The target is the HTH-type transcriptional repressor CzrA from Arachnia.

Target sequence: MDGVPAARISDYEPVSALFKALANPVRAAIVHLLSDRERTVGQLVEALGLPQPLVSQHLRVLRGALMVATRRQGQEIWYSVCDQHVAHILGDAMKHTQEGKHDHDH

Starting minibinder sequence: SPPEEADDAEFAEFIASMSPRELRALKADLEEMKEYLRRNSGGMSEEELRADVAEIERFIKLIEARLAQ

Predicted structure:
């Protein structure tokens, strides 16, 4: 039993909250769309085919999760991922789900 | 207020052709968003949080009205 690291569950609450924010297909798609460039709400609405109020609520969840940032340019608000860790987490998860399908099929 | 009325009208139009199954799934998503925001409000003021939750609750009521039709 000596040498087993102690784990405090509360230390994992922030990463748990991050994954809960991504546990929705619309929010995953938003993060994916923001992974390579900034986009406005209108551009996200067009890409997703969802009404602006619903897209805006998903963006608020992602903002509350500290996963997206905003930048004002003129009258437009531009959304981006907060950093490349967010983009990599989603990218790796998508790659994993695709590799699992291919491994299953041979 | 007029801005809330415009957003509510857009949402109501979006759900107008949804099946009961789709409506229940969307309602579940909105409930999850509400609970998430209450627990995870990074950088949001209490006023912003209350407004966002209130908007979600209005959308849920629109769905419930459609389901009760």
């Amino acid at each position: 039993m000596d040498g087993v690291p102690a784990a405090r569950i509360s230390d994992y609450e922030p990463v748990s909250a991050l994954f809960k924010a991504l546990a929705n297909p619309v929010r995953a798609a938003i993060v994916h769309l923001l992974s390579d460039r900034e986009r406005t709400v209108g551009q996200l609405v067009e890409a997703l085919g969802l009404p602006q109020p619903l897209v805006s609520q998903h963006l608020r969840v992602l903002r509350g999760a500290l996963m997206v940032a905003t930048r004002r340019q003129g009258q437009e608000i531009w959304y981006s991922v907060c950093d490349q860790h967010v983009a990599h987490i989603l990218g790796d998860a998508m790659k994993h789900t695709q590799e699992g399908k291919h491994d299953h099929d041979h | 207020s007029p801005p809330e009325e415009a957003d509510d009208a857009e949402f109501a139009e979006f759900i107008a052709s949804m099946s009961p199954r789709e409506l229940r799934a969307l309602k579940a998503d909105l409930e999850e968003m509400k609970e998430y925001l209450r627990r995870n409000s990074g950088g949001m003021s209490e006023e912003e949080l209350r407004a966002d939750v209130a908007e979600i609750e209005r959308f849920i009521k629109l769905i419930e009205a459609r389901l009760a039709q």

Every structure and binding effect described here is predicted by computation, not measured.

## Candidate 1

L26F and D29N change the binder's second helix, where Leu26 rests against target Leu54 and Asp29 grazes target Asn24. Predicted binding is greatly reduced, and the starting design remains the running best. No reliable pose emerges, so it is unclear whether the bulkier ring or the lost charge is responsible.

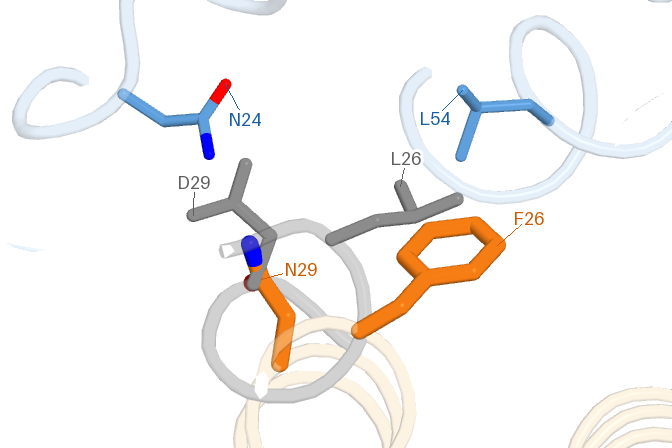
L26F and D29N near target Asn24 and Leu54, with old side chains in gray, new ones in orange and target residues in blue. Here and below, any dashes link polar atoms that lie close in one sampled model; the text goes by what most predictions agree on, which may be fewer bonds.

## Candidate 2

D29Q is paired with E48I, in the third helix. The original residues only brush target Asn24 and Arg63, respectively. Predicted binding is sharply reduced, and neither mutation is kept. The binder cannot be placed with confidence. Both mutations remove a negative charge, but such light contacts do not explain the result.

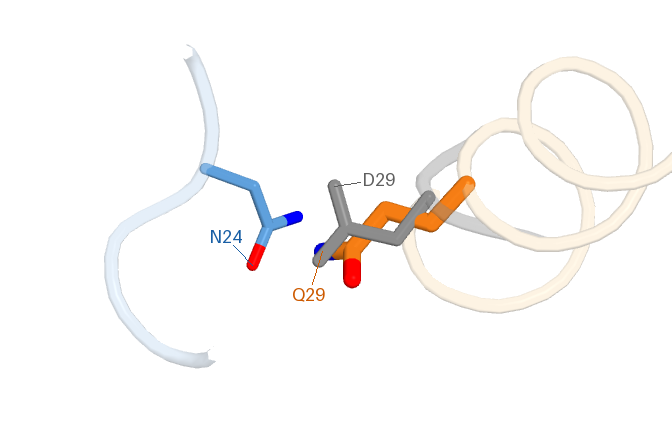
D29Q beside target Asn24.

## Candidate 3

F14Y alters a first-helix ring lying against target Leu50 and Pro51, while I56L alters a third-helix residue against target Gln57. Predicted binding is improved, and this candidate becomes the running best. Both new residues keep the same partners. The added hydroxyl or the shifted branch point may refine the fit, but their effects cannot be separated.

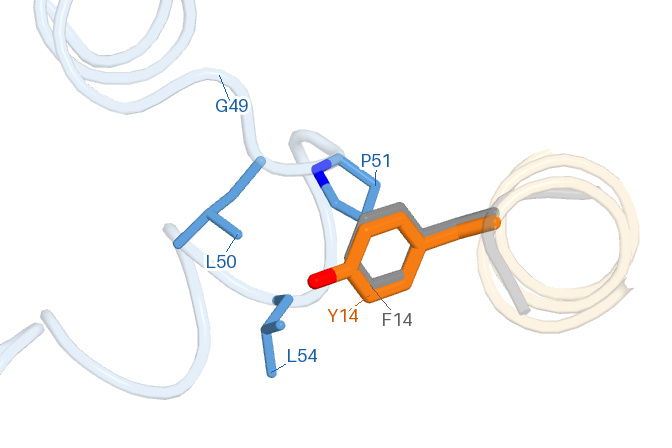
F14Y with target Gly49, Leu50, Pro51 and Leu54.

## Candidate 4

D7K reverses a charge next to target Pro53, and L56V shortens the side chain against target Gln57. The pair is dropped, as predicted binding is greatly reduced. Both contacts persist, but binder Glu32 loses its salt bridge to target Arg27, binder Tyr36 its packing on target Ala17, and binder Asp52 its backbone hydrogen bond to target Gln57. These scattered losses suggest that the binder sits less well overall.

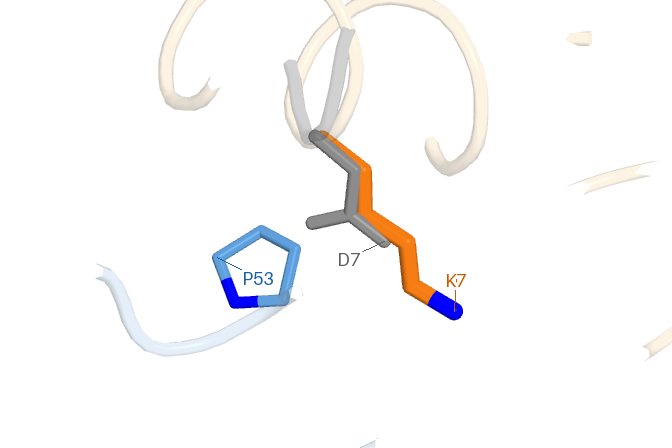
D7K beside target Pro53.

## Candidate 5

E10D shortens a glutamate that lies against target Pro51 and Pro53 and hydrogen-bonds to the backbone of target Gln52. G42R replaces a loop glycine bonded backbone to backbone with target Gly64. Predicted binding is reduced, so the running best stands.

Both hydrogen bonds disappear, as does the packing of binder Tyr36 on target Ala17. Binder Asp10 only skims target Pro51, probably for lack of reach, and binder Arg42 hardly meets target Gly64 and Leu66.

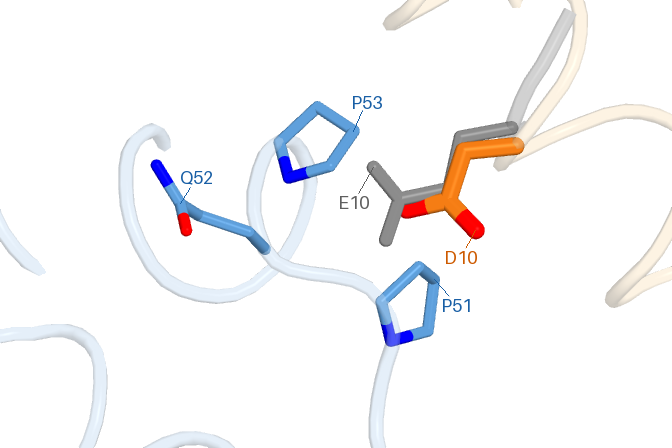
E10D with target Pro51, Gln52 and Pro53.

## Candidate 6

E10R and G42D replace the same two residues, which bond to the backbone of target Gln52 and Gly64. Predicted binding is much reduced, and both mutations are discarded.

The pose shifts: binder Arg10 lies along target Gly49, Leu50 and Pro51, while binder Asp42 finds no steady partner. Some packing is gained elsewhere, but binder Glu32 loses target Arg27 and binder Tyr36 loses target Ala17. The new packing apparently cannot make up for the lost polar anchors.

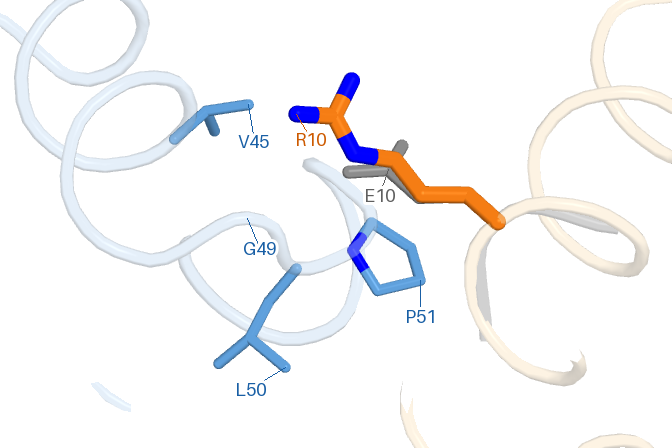
E10R with target Val45, Gly49, Leu50 and Pro51, the old binder laid onto the new pose.

## Candidate 7

E10Y puts a ring in place of the glutamate at target Pro51, Gln52 and Pro53. E48M replaces a glutamate that, in the running best, forms a salt bridge with target Arg63. Predicted binding is greatly reduced, and the candidate is set aside. Its pose is too uncertain to interpret, though removing two carboxylates that each had a partner is a plausible cause.

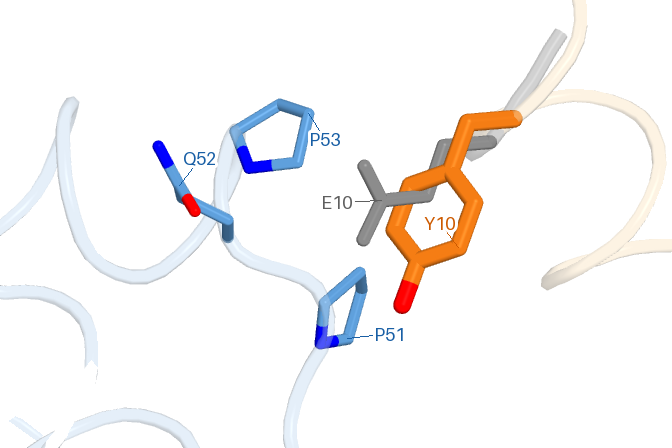
E10Y near target Pro51, Gln52 and Pro53.

## Candidate 8

E10D returns with G42N, again at the positions bonded to target Gln52 and Gly64. With predicted binding reduced, neither is carried forward.

Binder Asn42 keeps the backbone bond to target Gly64, adds a second hydrogen bond to it and packs against target Leu66. Binder Asp10 merely grazes target Pro53. Since the loop stays attached this time, shortening binder Glu10 is the likelier cause.

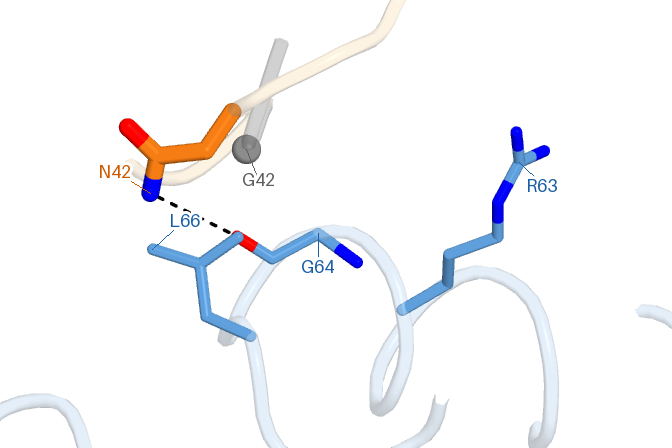
G42N with target Arg63, Gly64 and Leu66.

## Candidate 9

Y14R replaces the ring on target Leu50 and Pro51, and E55Q neutralizes a residue hydrogen-bonded to target Gln57. Predicted binding is strongly reduced, and the running best is retained. Binder Gln55 keeps its bond, whereas binder Arg14 holds only target Pro51. A flexible, charged chain probably covers this nonpolar patch poorly, although the lost charge at position 55 may also matter.

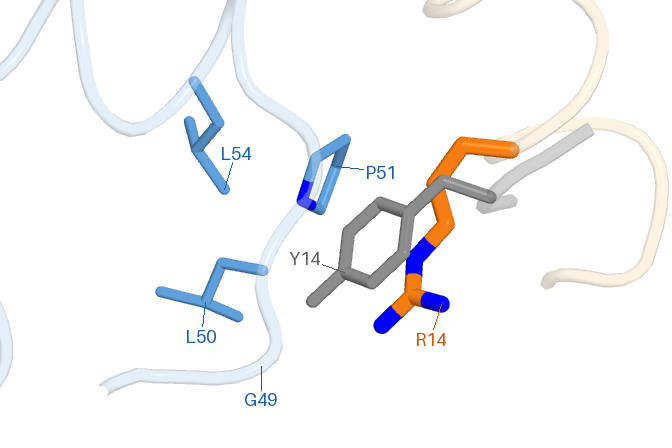
Y14R with target Gly49, Leu50, Pro51 and Leu54.

## Candidate 10

N40Q lengthens a loop residue in light contact with target Ala17, Gly64 and Ala65, and E48W replaces the salt-bridge partner of target Arg63. Predicted binding is reduced, and the mutations go no further.

Binder Gln40 now packs on target Gly64, but binder Trp48 makes no lasting contact, and binder Tyr36 loses its hold on target Ala17 and Lys20. These losses likely outweigh the added packing.

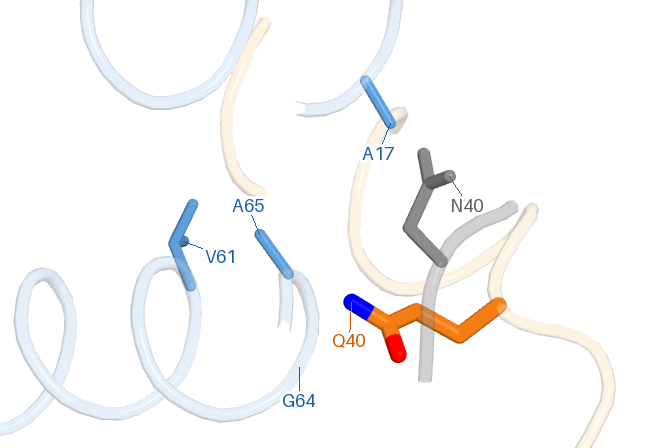
N40Q with target Ala17, Val61, Gly64 and Ala65.

## Candidate 11

Y14H changes the ring against target Leu50 and Pro51, while E32I replaces the glutamate paired with target Arg27. This combination is not adopted, since predicted binding is reduced. The smaller, more polar binder His14 loses target Leu50, as arginine does, and binder Ile32 has no stable contact. Either loss could contribute.

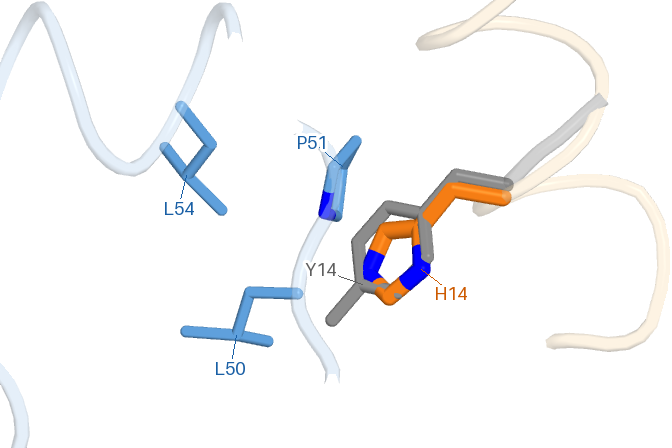
Y14H with target Leu50, Pro51 and Leu54.

## Candidate 12

Y14F restores the original ring on target Leu50 and Pro51. M33L replaces a second-helix methionine spanning target Gln57, His58 and Val61. Predicted binding is greatly reduced, and both are rejected.

Binder Phe14 keeps its partners, but binder Leu33 misses target Gln57. Binder Asp52 gains packing there, while binder Glu10 loses target Pro53 and binder Tyr36 loses target Ala17. Methionine's longer, unbranched chain may fit better, though the reversion could share the cost.

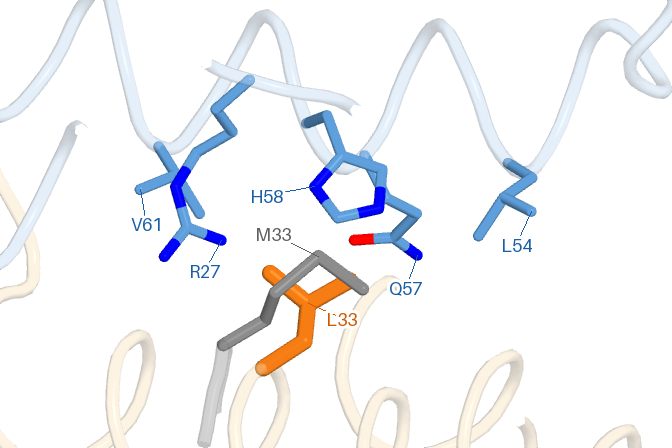
M33L with target Arg27, Leu54, Gln57, His58 and Val61.

## Candidate 13

E10W replaces the glutamate bonded to target Gln52. Y36S removes a ring that covers target Ala17, Lys20, Ala21, Val61 and Ala65 and hydrogen-bonds to the Ala17 backbone. Predicted binding is reduced, leaving the running best in place.

Binder Trp10 only brushes target Pro51 and Pro53, and binder Ser36 only target Val61, probably being too small to fill the site. Binder Tyr14 also trades target Leu50 for Leu54, and binder Asp7 loses target Pro53.

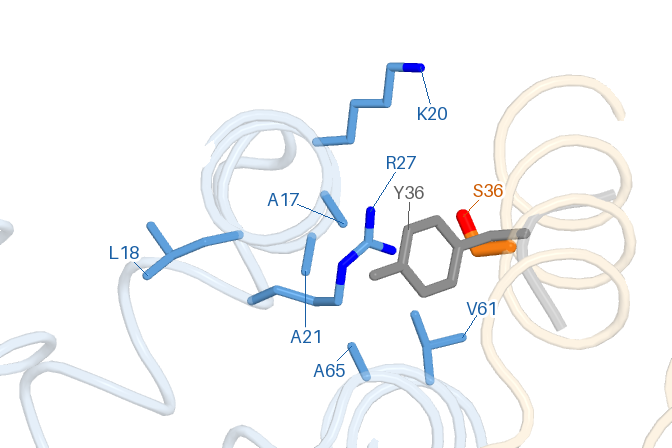
Y36S with target Ala17, Lys20, Ala21, Val61 and Ala65.

## Candidate 14

M44F changes a loop residue that skims target Arg60 and Gly64, and E48L replaces the glutamate paired with target Arg63. Predicted binding is reduced, so neither mutation is retained.

Binder Phe44 packs against all three target residues, but binder Leu48 has no steady contact and binder Tyr36 loses its packing on target Ala17. Again, extra packing appears not to offset the loss of the carboxylate.

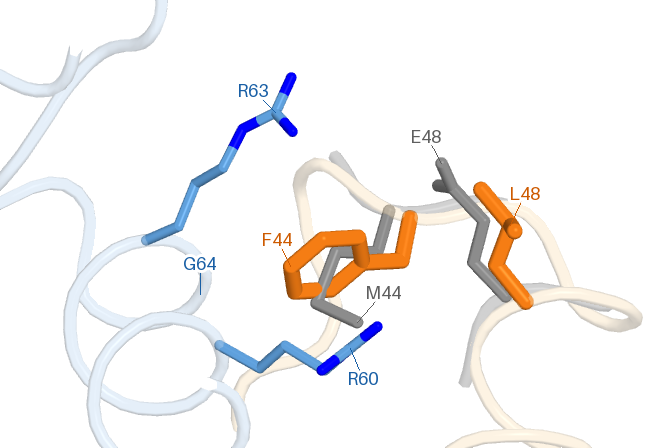
M44F and E48L with target Arg60, Arg63 and Gly64.

## Candidate 15

Y36F removes the hydroxyl bonded to the backbone of target Ala17. D52S replaces an aspartate that packs against target Arg60, forms a salt bridge with it and makes a backbone hydrogen bond to target Gln57. Predicted binding is improved, making this the new running best.

Binder Phe36 keeps all of tyrosine's packing partners. Binder Ser52 gives up target Arg60 but keeps the bond to target Gln57 and adds another. The salt bridge from binder Glu32 to target Arg27 also disappears. The ring's packing seems to matter more than its hydroxyl, and serine may suit the glutamine, but neither mutation can be credited alone.

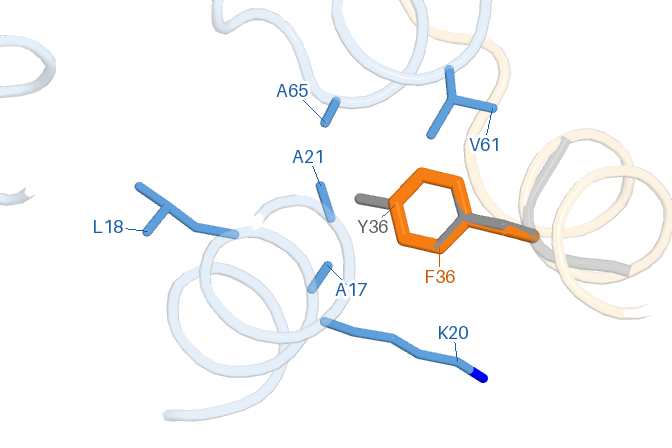
Y36F with target Ala17, Lys20, Ala21, Val61 and Ala65.

## Candidate 16

M33K introduces a charge at the position spanning target Gln57, His58 and Val61, and L56Y enlarges the residue against target Gln57. Predicted binding is sharply reduced, and the pair is abandoned. No dependable pose is found. Burying a charge or crowding the glutamine could each be responsible.

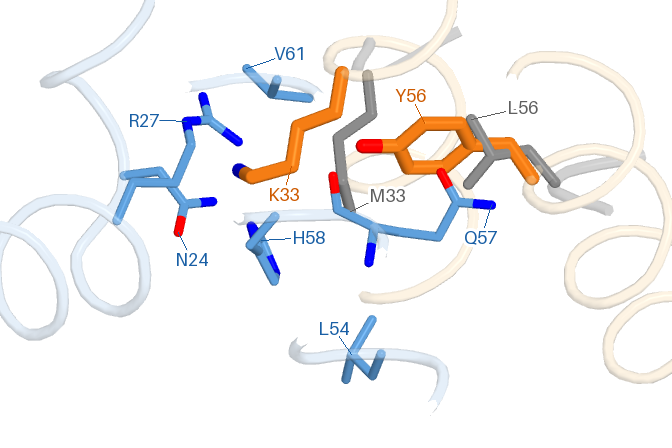
M33K and L56Y near target Gln57, His58 and Val61, the variant laid onto the earlier design's pose.

## Candidate 17

L30M changes a residue that grazes target Leu54, while F36W enlarges the ring on target Ala17, Lys20, Ala21, Val61 and Ala65. Predicted binding is greatly reduced, and the running best holds. Binder Met30 still only grazes its partner, and binder Trp36 loses target Ala17 and Lys20. The double ring probably fits poorly, though an effect of L30M is not excluded.

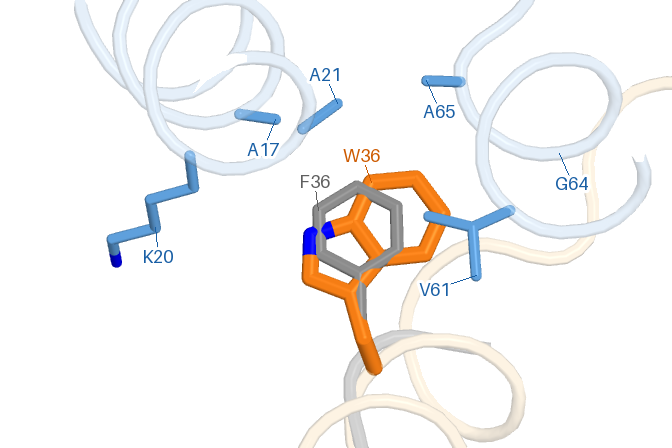
F36W with target Ala17, Lys20, Ala21, Val61, Gly64 and Ala65.

## Final design and target preferences

The best design overall is candidate 15, carrying F14Y, Y36F, D52S and I56L. Its predicted binding is greatly improved over the start, and its interface is modelled with confidence.

Final sequence: SPPEEADDAEFAEYIASMSPRELRALKADLEEMKEFLRRNSGGMSEEELRASVAELERFIKLIEARLAQ

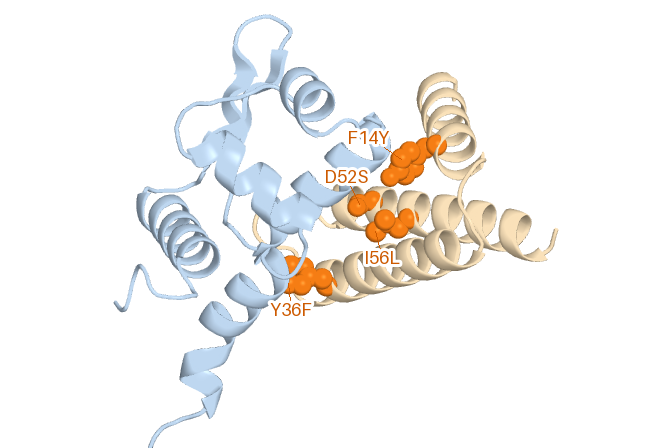
The final complex, with the target in pale blue, the binder in pale orange and side chains that differ from the start as orange spheres.

Because mutations come in pairs, preferences at single positions are inferences. The predictions favor a six-membered aromatic ring at binder position 36, against target Ala17, Lys20, Ala21, Val61 and Ala65, and another at position 14, against target Leu50 and Pro51. Between them, they favor methionine at binder position 33, across target Gln57, His58 and Val61, and leucine at 56, against target Gln57.

The favored polar anchors are binder Glu10 to the backbone of target Gln52, binder Glu48 to target Arg63, binder Ser52 to target Gln57, and binder Glu55 to target Gln57 and Arg60. The binder's loop meets target Gly64 through the backbone of Gly42, while binder Asp7 and Phe59 pack on target Pro53, and binder Leu37 on target Arg60 and Val61.

The predictions argue against replacing binder Glu10 or Glu48, placing a positive charge at binder position 14 or 33, and making the side chain at 36 much smaller or larger.